# Interface swaps in a nanobody against a DUF4258 domain-containing protein

The binder covers a largely acidic surface of strands and loops on a DUF4258 domain-containing protein from Chloroflexota. It is a 124-residue nanobody that reaches this surface with its binding loops, CDR1, CDR2 and CDR3. All structures are computed models, and all binding outcomes are predictions drawn from them rather than measurements.

Target sequence: MQIIYTRHARQRMKKRKVTTKQVEETLTYPDKVEPGDNGGDIAIRRYGGREVRVIYGEPEENNYVVYTVIKPRIR

Starting binder: QVQLVESGGGLVQTGDSLRLSCAASGRTRRIQKLGWFRQAPGKERELVAAISRKIDISYYADFAKGRFTISRDNAKNMLYLRMSSLKPEDTAVYYCAASTSFSRDDGTVEYDYWGQGTQVTVSS

Here is the predicted structure of the unmutated complex.
Amino acid sequence: MQIIYTRHARQRMKKRKVTTKQVEETLTYPDKVEPGDNGGDIAIRRYGGREVRVIYGEPEENNYVVYTVIKPRIR
Amino acid sequence: QVQLVESGGGLVQTGDSLRLSCAASGRTRRIQKLGWFRQAPGKERELVAAISRKIDISYYADFAKGRFTISRDNAKNMLYLRMSSLKPEDTAVYYCAASTSFSRDDGTVEYDYWGQGTQVTVSS
Repeated sequence: MQIIYTRHARQRMKKRKVTTKQVEETLTYPDKVEPGDNGGDIAIRRYGGREVRVIYGEPEENNYVVYTVIKPRIR
Repeated sequence: QVQLVESGGGLVQTGDSLRLSCAASGRTRRIQKLGWFRQAPGKERELVAAISRKIDISYYADFAKGRFTISRDNAKNMLYLRMSSLKPEDTAVYYCAASTSFSRDDGTVEYDYWGQGTQVTVSS
């Protein structure tokens, strides 16, 4: 598995305190995956009272491009 | 776009085994979950088994447990259903289905793409 992070993704990970390990876990063992807008997908994994959402593309099998991350509260 | 084509249906006798295949083509990397459904005349379509495309997780209807096995070969974009100890009650059209969504917690994910179906008939 190879993961490329866009500049925007790295900035959001720093701001929202999402680690590369959490992104890797979310992509390889998600709780949910949903289609995203504009051709990307959203992998979702729970971390306590929050979830990590990874917005990504998969241009080749098991090669990922992470466009951004979101860390909302679970309600 | 995803296209699904089933094969392997036919007429068999009670107690026989049969293997169904489903070939997927198109945007197959968007698929997150694959499933087999069946519909007998006069009945609603029902889930037989489902499998995550990426994680090693499968789901089975109660009637299928112990008799049917779902599997996949992602390199070949194939989904399989091995059916054993077949009964007349298993007579139905069997459909391959694919979803762009996956949820670990339940099997209520809607399926976006459907094959044309393959007839399985189990005689007494």

Numbering is sequential along each chain and follows no antibody scheme. Each mutant is built on and compared with the reference, the best design so far, beginning with the starting binder.

## 1. Positions 29 and 55

Swapping R to L at position 29 and I to L at position 55 gives a mutant predicted to associate far less readily. In the reference, binder R29 hydrogen-bonds to the backbone of target E58 and P59, while binder I55 rests on target Y29 and P30. Leucine's side chain cannot hydrogen-bond, but the mutant has no reliable pose to show which swap matters.

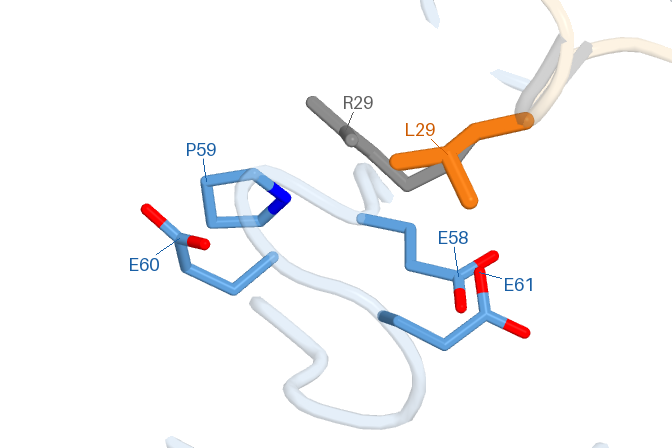
R to L at position 29, overlaid on the reference pose, with the old side chain gray, the new one orange and target E58 to E61 blue. Only one of the repeated predictions is pictured each time, with dashes for its possible hydrogen bonds; the text goes by what most predictions agree on, which may be fewer bonds.

## 2. Positions 32 and 101

With Q to H at position 32 and S to R at position 101, the binder is predicted to hold the target far more firmly. In CDR1, H32 keeps glutamine's contact with target V33 and adds a hydrogen bond to target D41. In CDR3, R101 lies against target P35, which serine only grazed. Binder R29 and K54 also gain contacts with target E61. Either swap may be responsible, and both enter the reference.

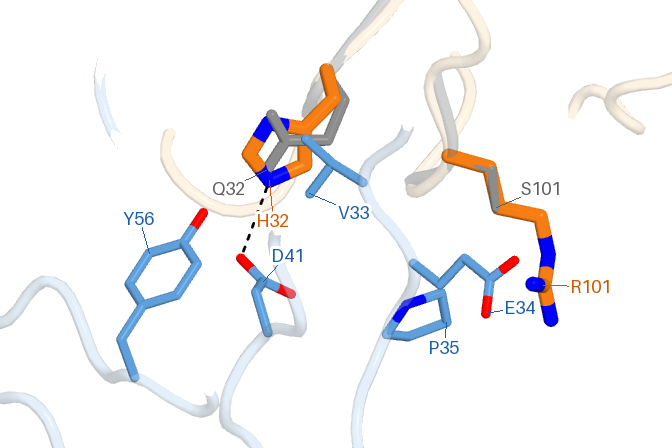
Q to H at position 32 and S to R at position 101, beside target V33, P35 and D41.

## 3. Positions 55 and 101

The mutant with I to K at position 55 and R to K at position 101 is expected to lose much affinity. Its placement is uncertain. Lysine may suit target Y29 and P30 less well than nonpolar isoleucine, or cover target P35 less well than arginine.

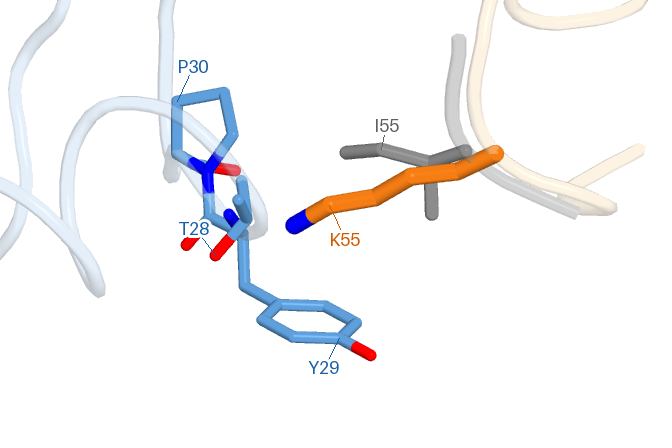
I to K at position 55, overlaid near target T28, Y29 and P30.

## 4. Positions 29 and 30

Carrying R to H at position 29 and R to M at position 30, the binder is predicted to attach far less firmly. Binder R30 ordinarily forms a salt bridge with target D41 and hydrogen-bonds to the backbone of target G39 and G40. Methionine's side chain can do neither, a possible cause, although no dependable pose emerges.

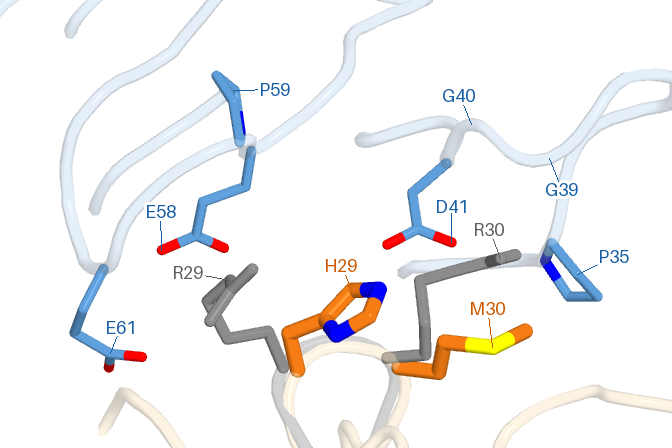
R to H at position 29 and R to M at position 30, overlaid near target G39, D41 and E58.

## 5. Positions 32, 101 and 104

With H to K at position 32, R to Y at position 101 and R to K at position 104, the modeled complex is far less tight. Binder K32 pairs with target D41, and binder Y101 covers target E34 and P35. Binder K104 keeps the salt bridge to target D31 but loses arginine's hydrogen bond to the target P30 backbone. Binder R30 also releases target G40. These mixed changes do not clearly explain so large a drop.

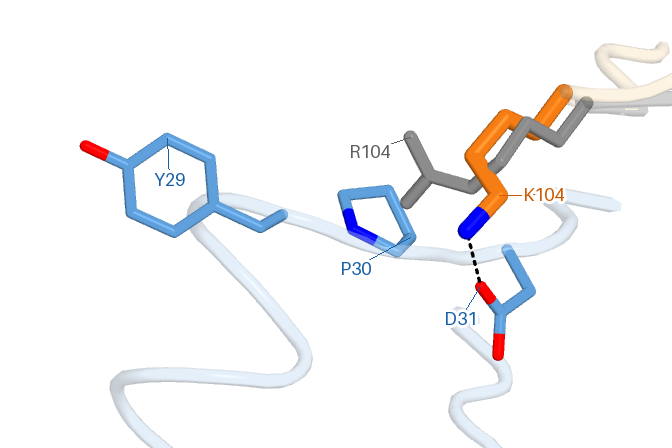
R to K at position 104, beside target Y29, P30 and D31.

## 6. Positions 29 and 103

With R to L at position 29 and S to D at position 103 in place, predicted binding is far worse. Leucine removes arginine's hydrogen bonds to the target backbone, and aspartate puts a charge where serine skims target D31 and K32. The new contacts cannot be reliably assigned.

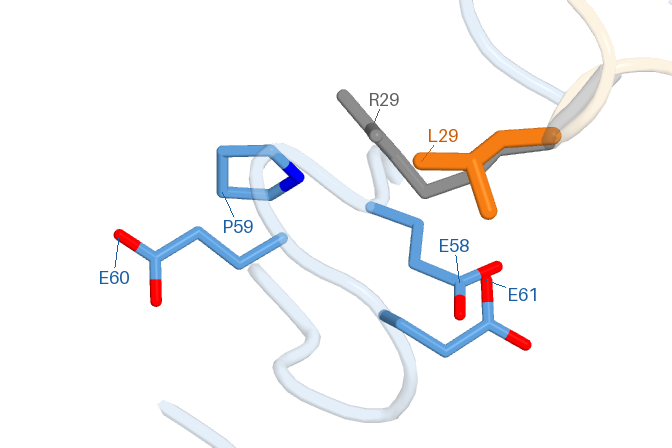
R to L at position 29, overlaid near target E58 to E61.

## 7. Positions 30, 53 and 102

Swapping R to Y at positions 30 and 53 and F to M at position 102 gives a mutant predicted to associate far less readily. No trustworthy pose results. Tyrosine cannot reproduce the arginines' salt bridges to target D41 and E61, and methionine may fit target V33 less well than phenylalanine.

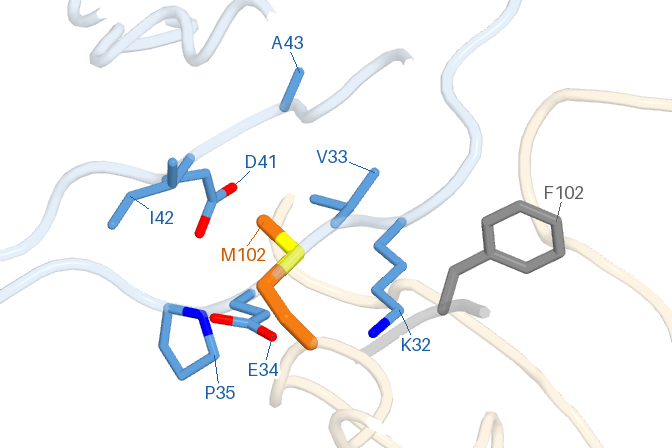
F to M at position 102, overlaid near target K32 to P35.

## 8. Positions 29, 55 and 100

With R to G at position 29, I to L at position 55 and T to I at position 100, the computed hold on the target is far weaker. Glycine leaves no side chain to meet the target's E58 to E61 stretch, and leucine alters the shape facing target Y29 and P30. With the pose unresolved, the cause remains open.

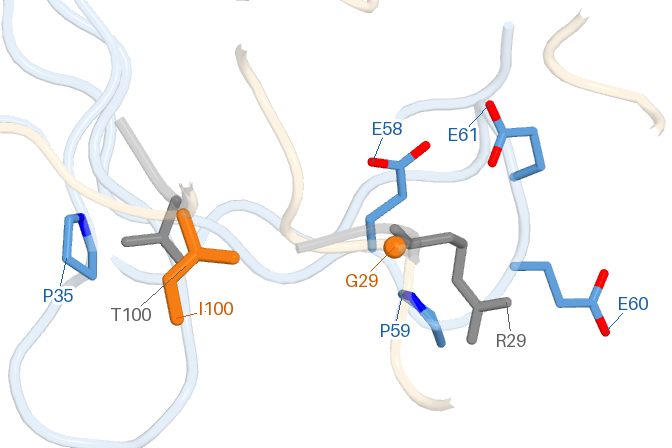
R to G at position 29 and T to I at position 100, overlaid near target P35 and E58 to E61.

## 9. Positions 102 and 103

The mutant with F to I at position 102 and S to K at position 103 is expected to lose much affinity. Binder F102 sits against target V33, and their backbones hydrogen-bond. Isoleucine might disturb that fit, or lysine might repel target K32, but the model is too uncertain to tell.

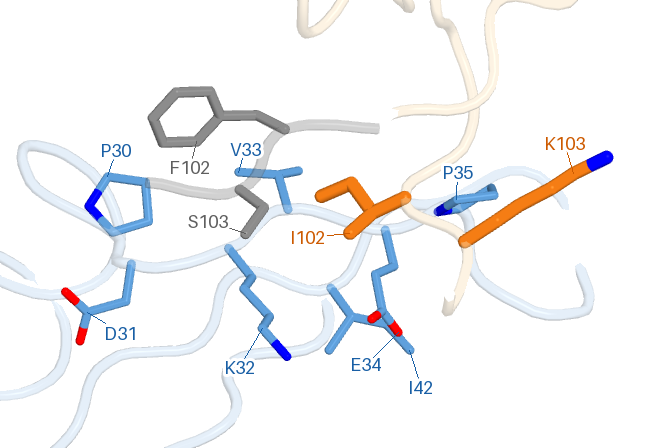
F to I at position 102 and S to K at position 103, overlaid near target D31, K32 and V33.

## 10. Positions 53, 54 and 104

Carrying R to Y at position 53, K to H at position 54 and R to F at position 104, the binder is predicted to attach far less firmly. The original side chains form salt bridges with target E58, E61 and D31. Losing their positive charges may explain why the mutant finds no settled placement.

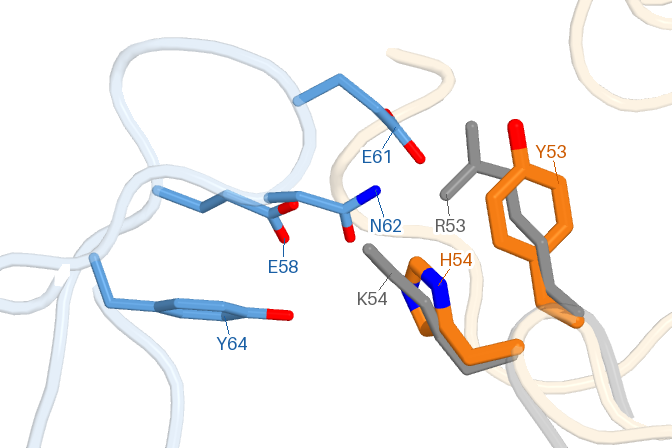
R to Y at position 53 and K to H at position 54, overlaid near target E58, E61, N62 and Y64.

## 11. Positions 102 and 103

With F to M at position 102 and S to V at position 103, the complex is predicted to be far less tight. A flexible chain replaces the ring against target V33, and a nonpolar group replaces serine near charged target D31 and K32. Either could be unfavorable, though the geometry is unresolved.

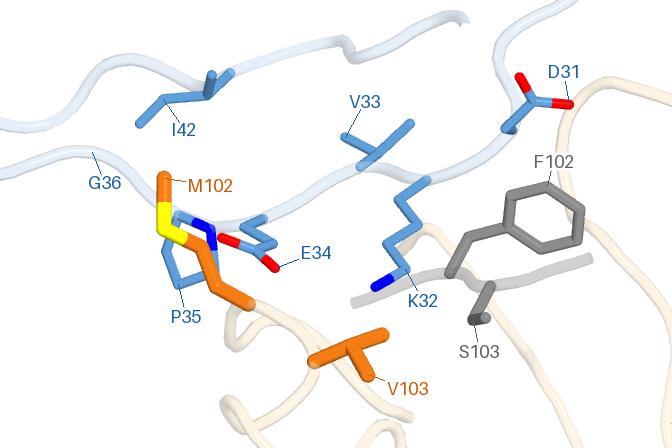
F to M at position 102 and S to V at position 103, overlaid near target D31, K32 and V33.

## 12. Positions 30 and 102

With R to K at position 30 and F to Y at position 102 in place, computed binding is far worse. Both swaps are conservative, yet no reliable pose remains. Lysine may fail to span target G39, G40 and D41 as arginine does, or tyrosine's hydroxyl may fit poorly near target V33.

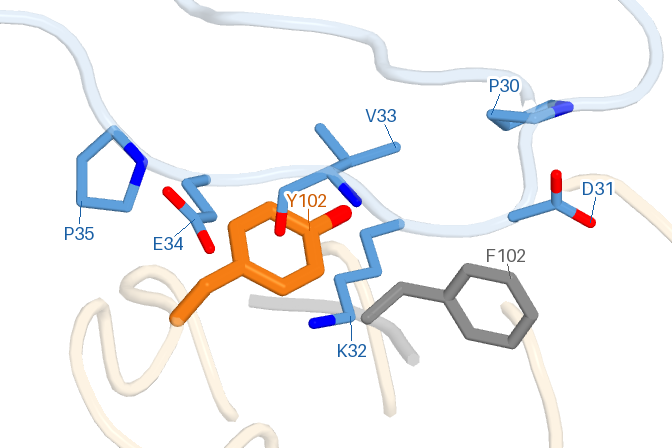
F to Y at position 102, overlaid near target P30 to P35.

## 13. Positions 53 and 101

Swapping R to I at positions 53 and 101 gives a mutant expected to associate far less readily. Short, neutral isoleucine cannot keep binder R53's salt bridge to target E61 and may not reach target P35 as binder R101 does. Its own contacts are uncertain.

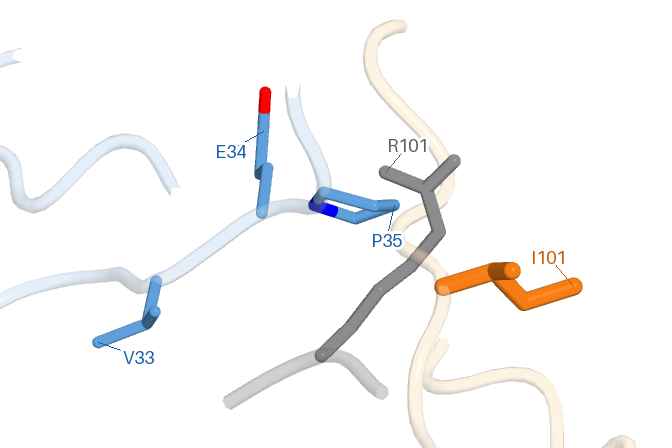
R to I at position 101, overlaid near target V33, E34 and P35.

## 14. Positions 29, 100 and 103

With R to L at position 29, T to R at position 100 and S to D at position 103, the binder is predicted to hold the target more firmly. Binder L29 gives up the backbone hydrogen bonds but still leans on target E60 and E61. Binder R100 and D103 settle against target P35 and K32, respectively, which their predecessors only brushed. The gain comes although binder K54 loses its salt bridge to target E61 and binder R104 approaches the like-charged target R45.

This mutant differs from mutant 6 only by R100, so that swap accounts for the rescue, perhaps through added packing and restored positive charge. All three swaps enter the reference.

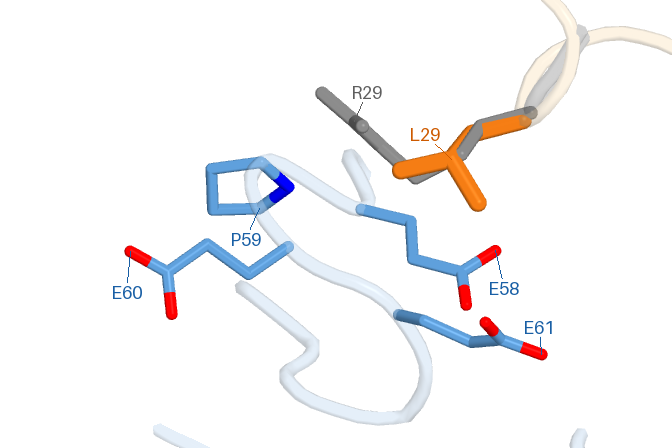
R to L at position 29, beside target E58 to E61.

## 15. Positions 101 and 103

The mutant with R to K at position 101 and D to N at position 103 is expected to lose much affinity. It cannot be placed with confidence. Asparagine removes the negative charge beside target K32, while lysine, as in mutant 3, lacks arginine's flat guanidinium group, which may help cover target P35.

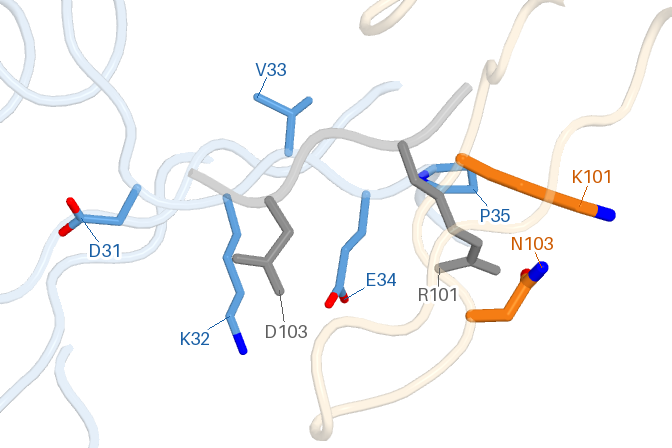
R to K at position 101 and D to N at position 103, overlaid near target D31 to P35.

## 16. Positions 33 and 107

With K to L at position 33 and G to P at position 107 in place, predicted binding improves. Neither position touches the target consistently before or after, and binder F102 loses its contact with target K32, so contacts do not explain the gain. Proline may stiffen CDR3, or leucine may support the loops from within. Both swaps enter the reference.

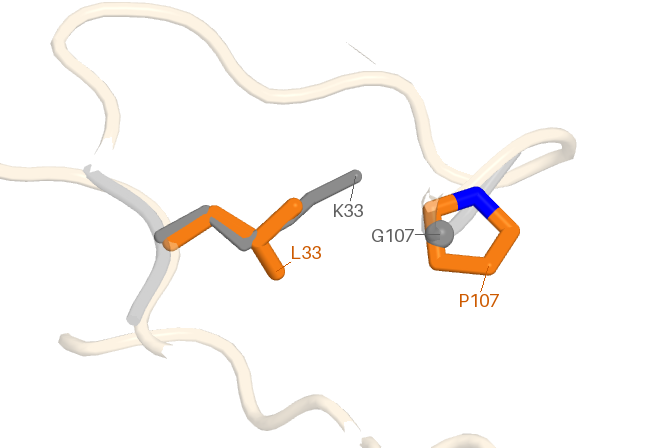
K to L at position 33 and G to P at position 107, with no target residue close enough to draw.

## 17. Positions 30 and 54

Swapping R to Y at position 30 and K to F at position 54 gives a mutant predicted to associate less readily. Binder Y30 scarcely reaches target G39 and D41, which arginine engaged. Binder F54 trades a salt bridge to target E58 and a hydrogen bond to target Y64 for contact with target P30 and V33. Binder R100 now pairs with target D41, and binder R53 shifts from target E61 to E58, apparently without fully compensating.

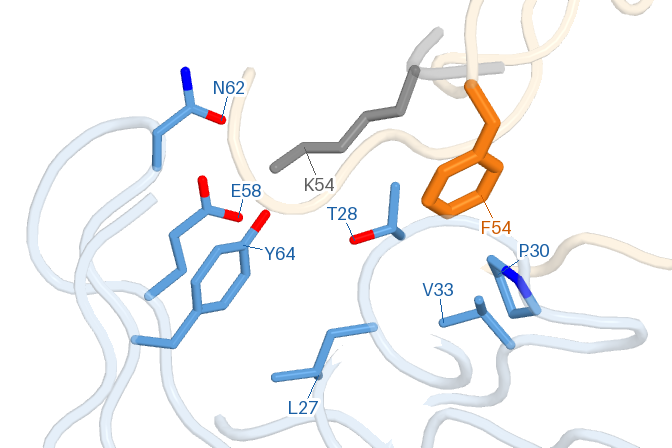
K to F at position 54, beside target P30, V33, E58 and Y64.

## 18. Positions 29, 102 and 104

With L to Y at position 29, F to E at position 102 and R to A at position 104, the modeled hold on the target is far weaker. The new tyrosine meets target E58 and E61 rather than E60 and E61. Binder E102 and A104 keep their backbone hydrogen bonds, but packing against target V33 and the salt bridge to target D31 disappear. Backbone pairing alone thus seems insufficient.

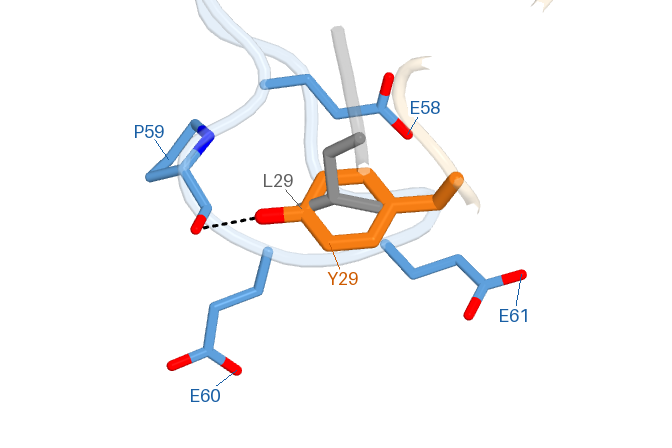
L to Y at position 29, beside target E58 to E61.

## What the predictions favor

Mutant 16 is the best design, with a confidently modeled interface and far stronger predicted binding than the start. It carries the new residues L29, H32, L33, R100, R101, D103 and P107.

Final binder: QVQLVESGGGLVQTGDSLRLSCAASGRTLRIHLLGWFRQAPGKERELVAAISRKIDISYYADFAKGRFTISRDNAKNMLYLRMSSLKPEDTAVYYCAASRRFDRDDPTVEYDYWGQGTQVTVSS

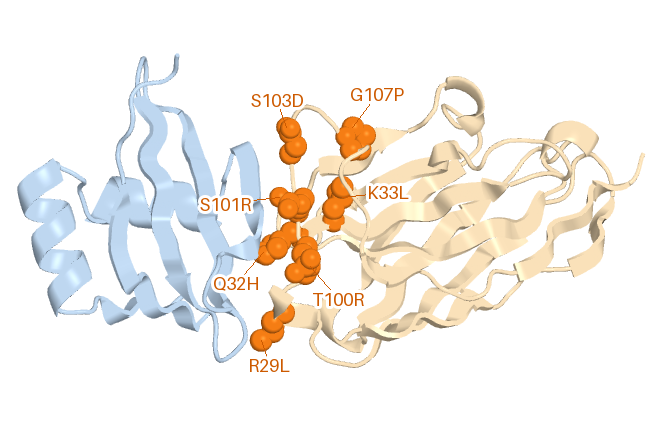
The final complex, with the target pale blue, the binder pale orange and side chains that differ from the start as orange spheres.

The predictions favor a CDR3 whose backbone pairs with the target strand at D31 and V33. Its preferred side chains are phenylalanine at 102 against target V33, aspartate at 103 pairing with target K32, arginine at 104 pairing with target D31, and arginines at 100 and 101 over target P35.

Around this core, the models favor complementary charges and hydrogen bonds: binder R30 and H32 at target D41, and binder R53 and K54 in CDR2 at target E61 and E58. Binder I55 gives nonpolar cover to target Y29 and P30. Binder L29 is accepted alongside R100 and D103, and binder L33 and P107 are favored as a pair without steady target contact.

The predictions argue against removing the charges that meet target D31, D41, E58 and E61, replacing binder F102, or assuming that lysine can stand in for arginine. Because every mutant combines swaps and only R100 is isolated by comparison, these preferences are best supported in combination.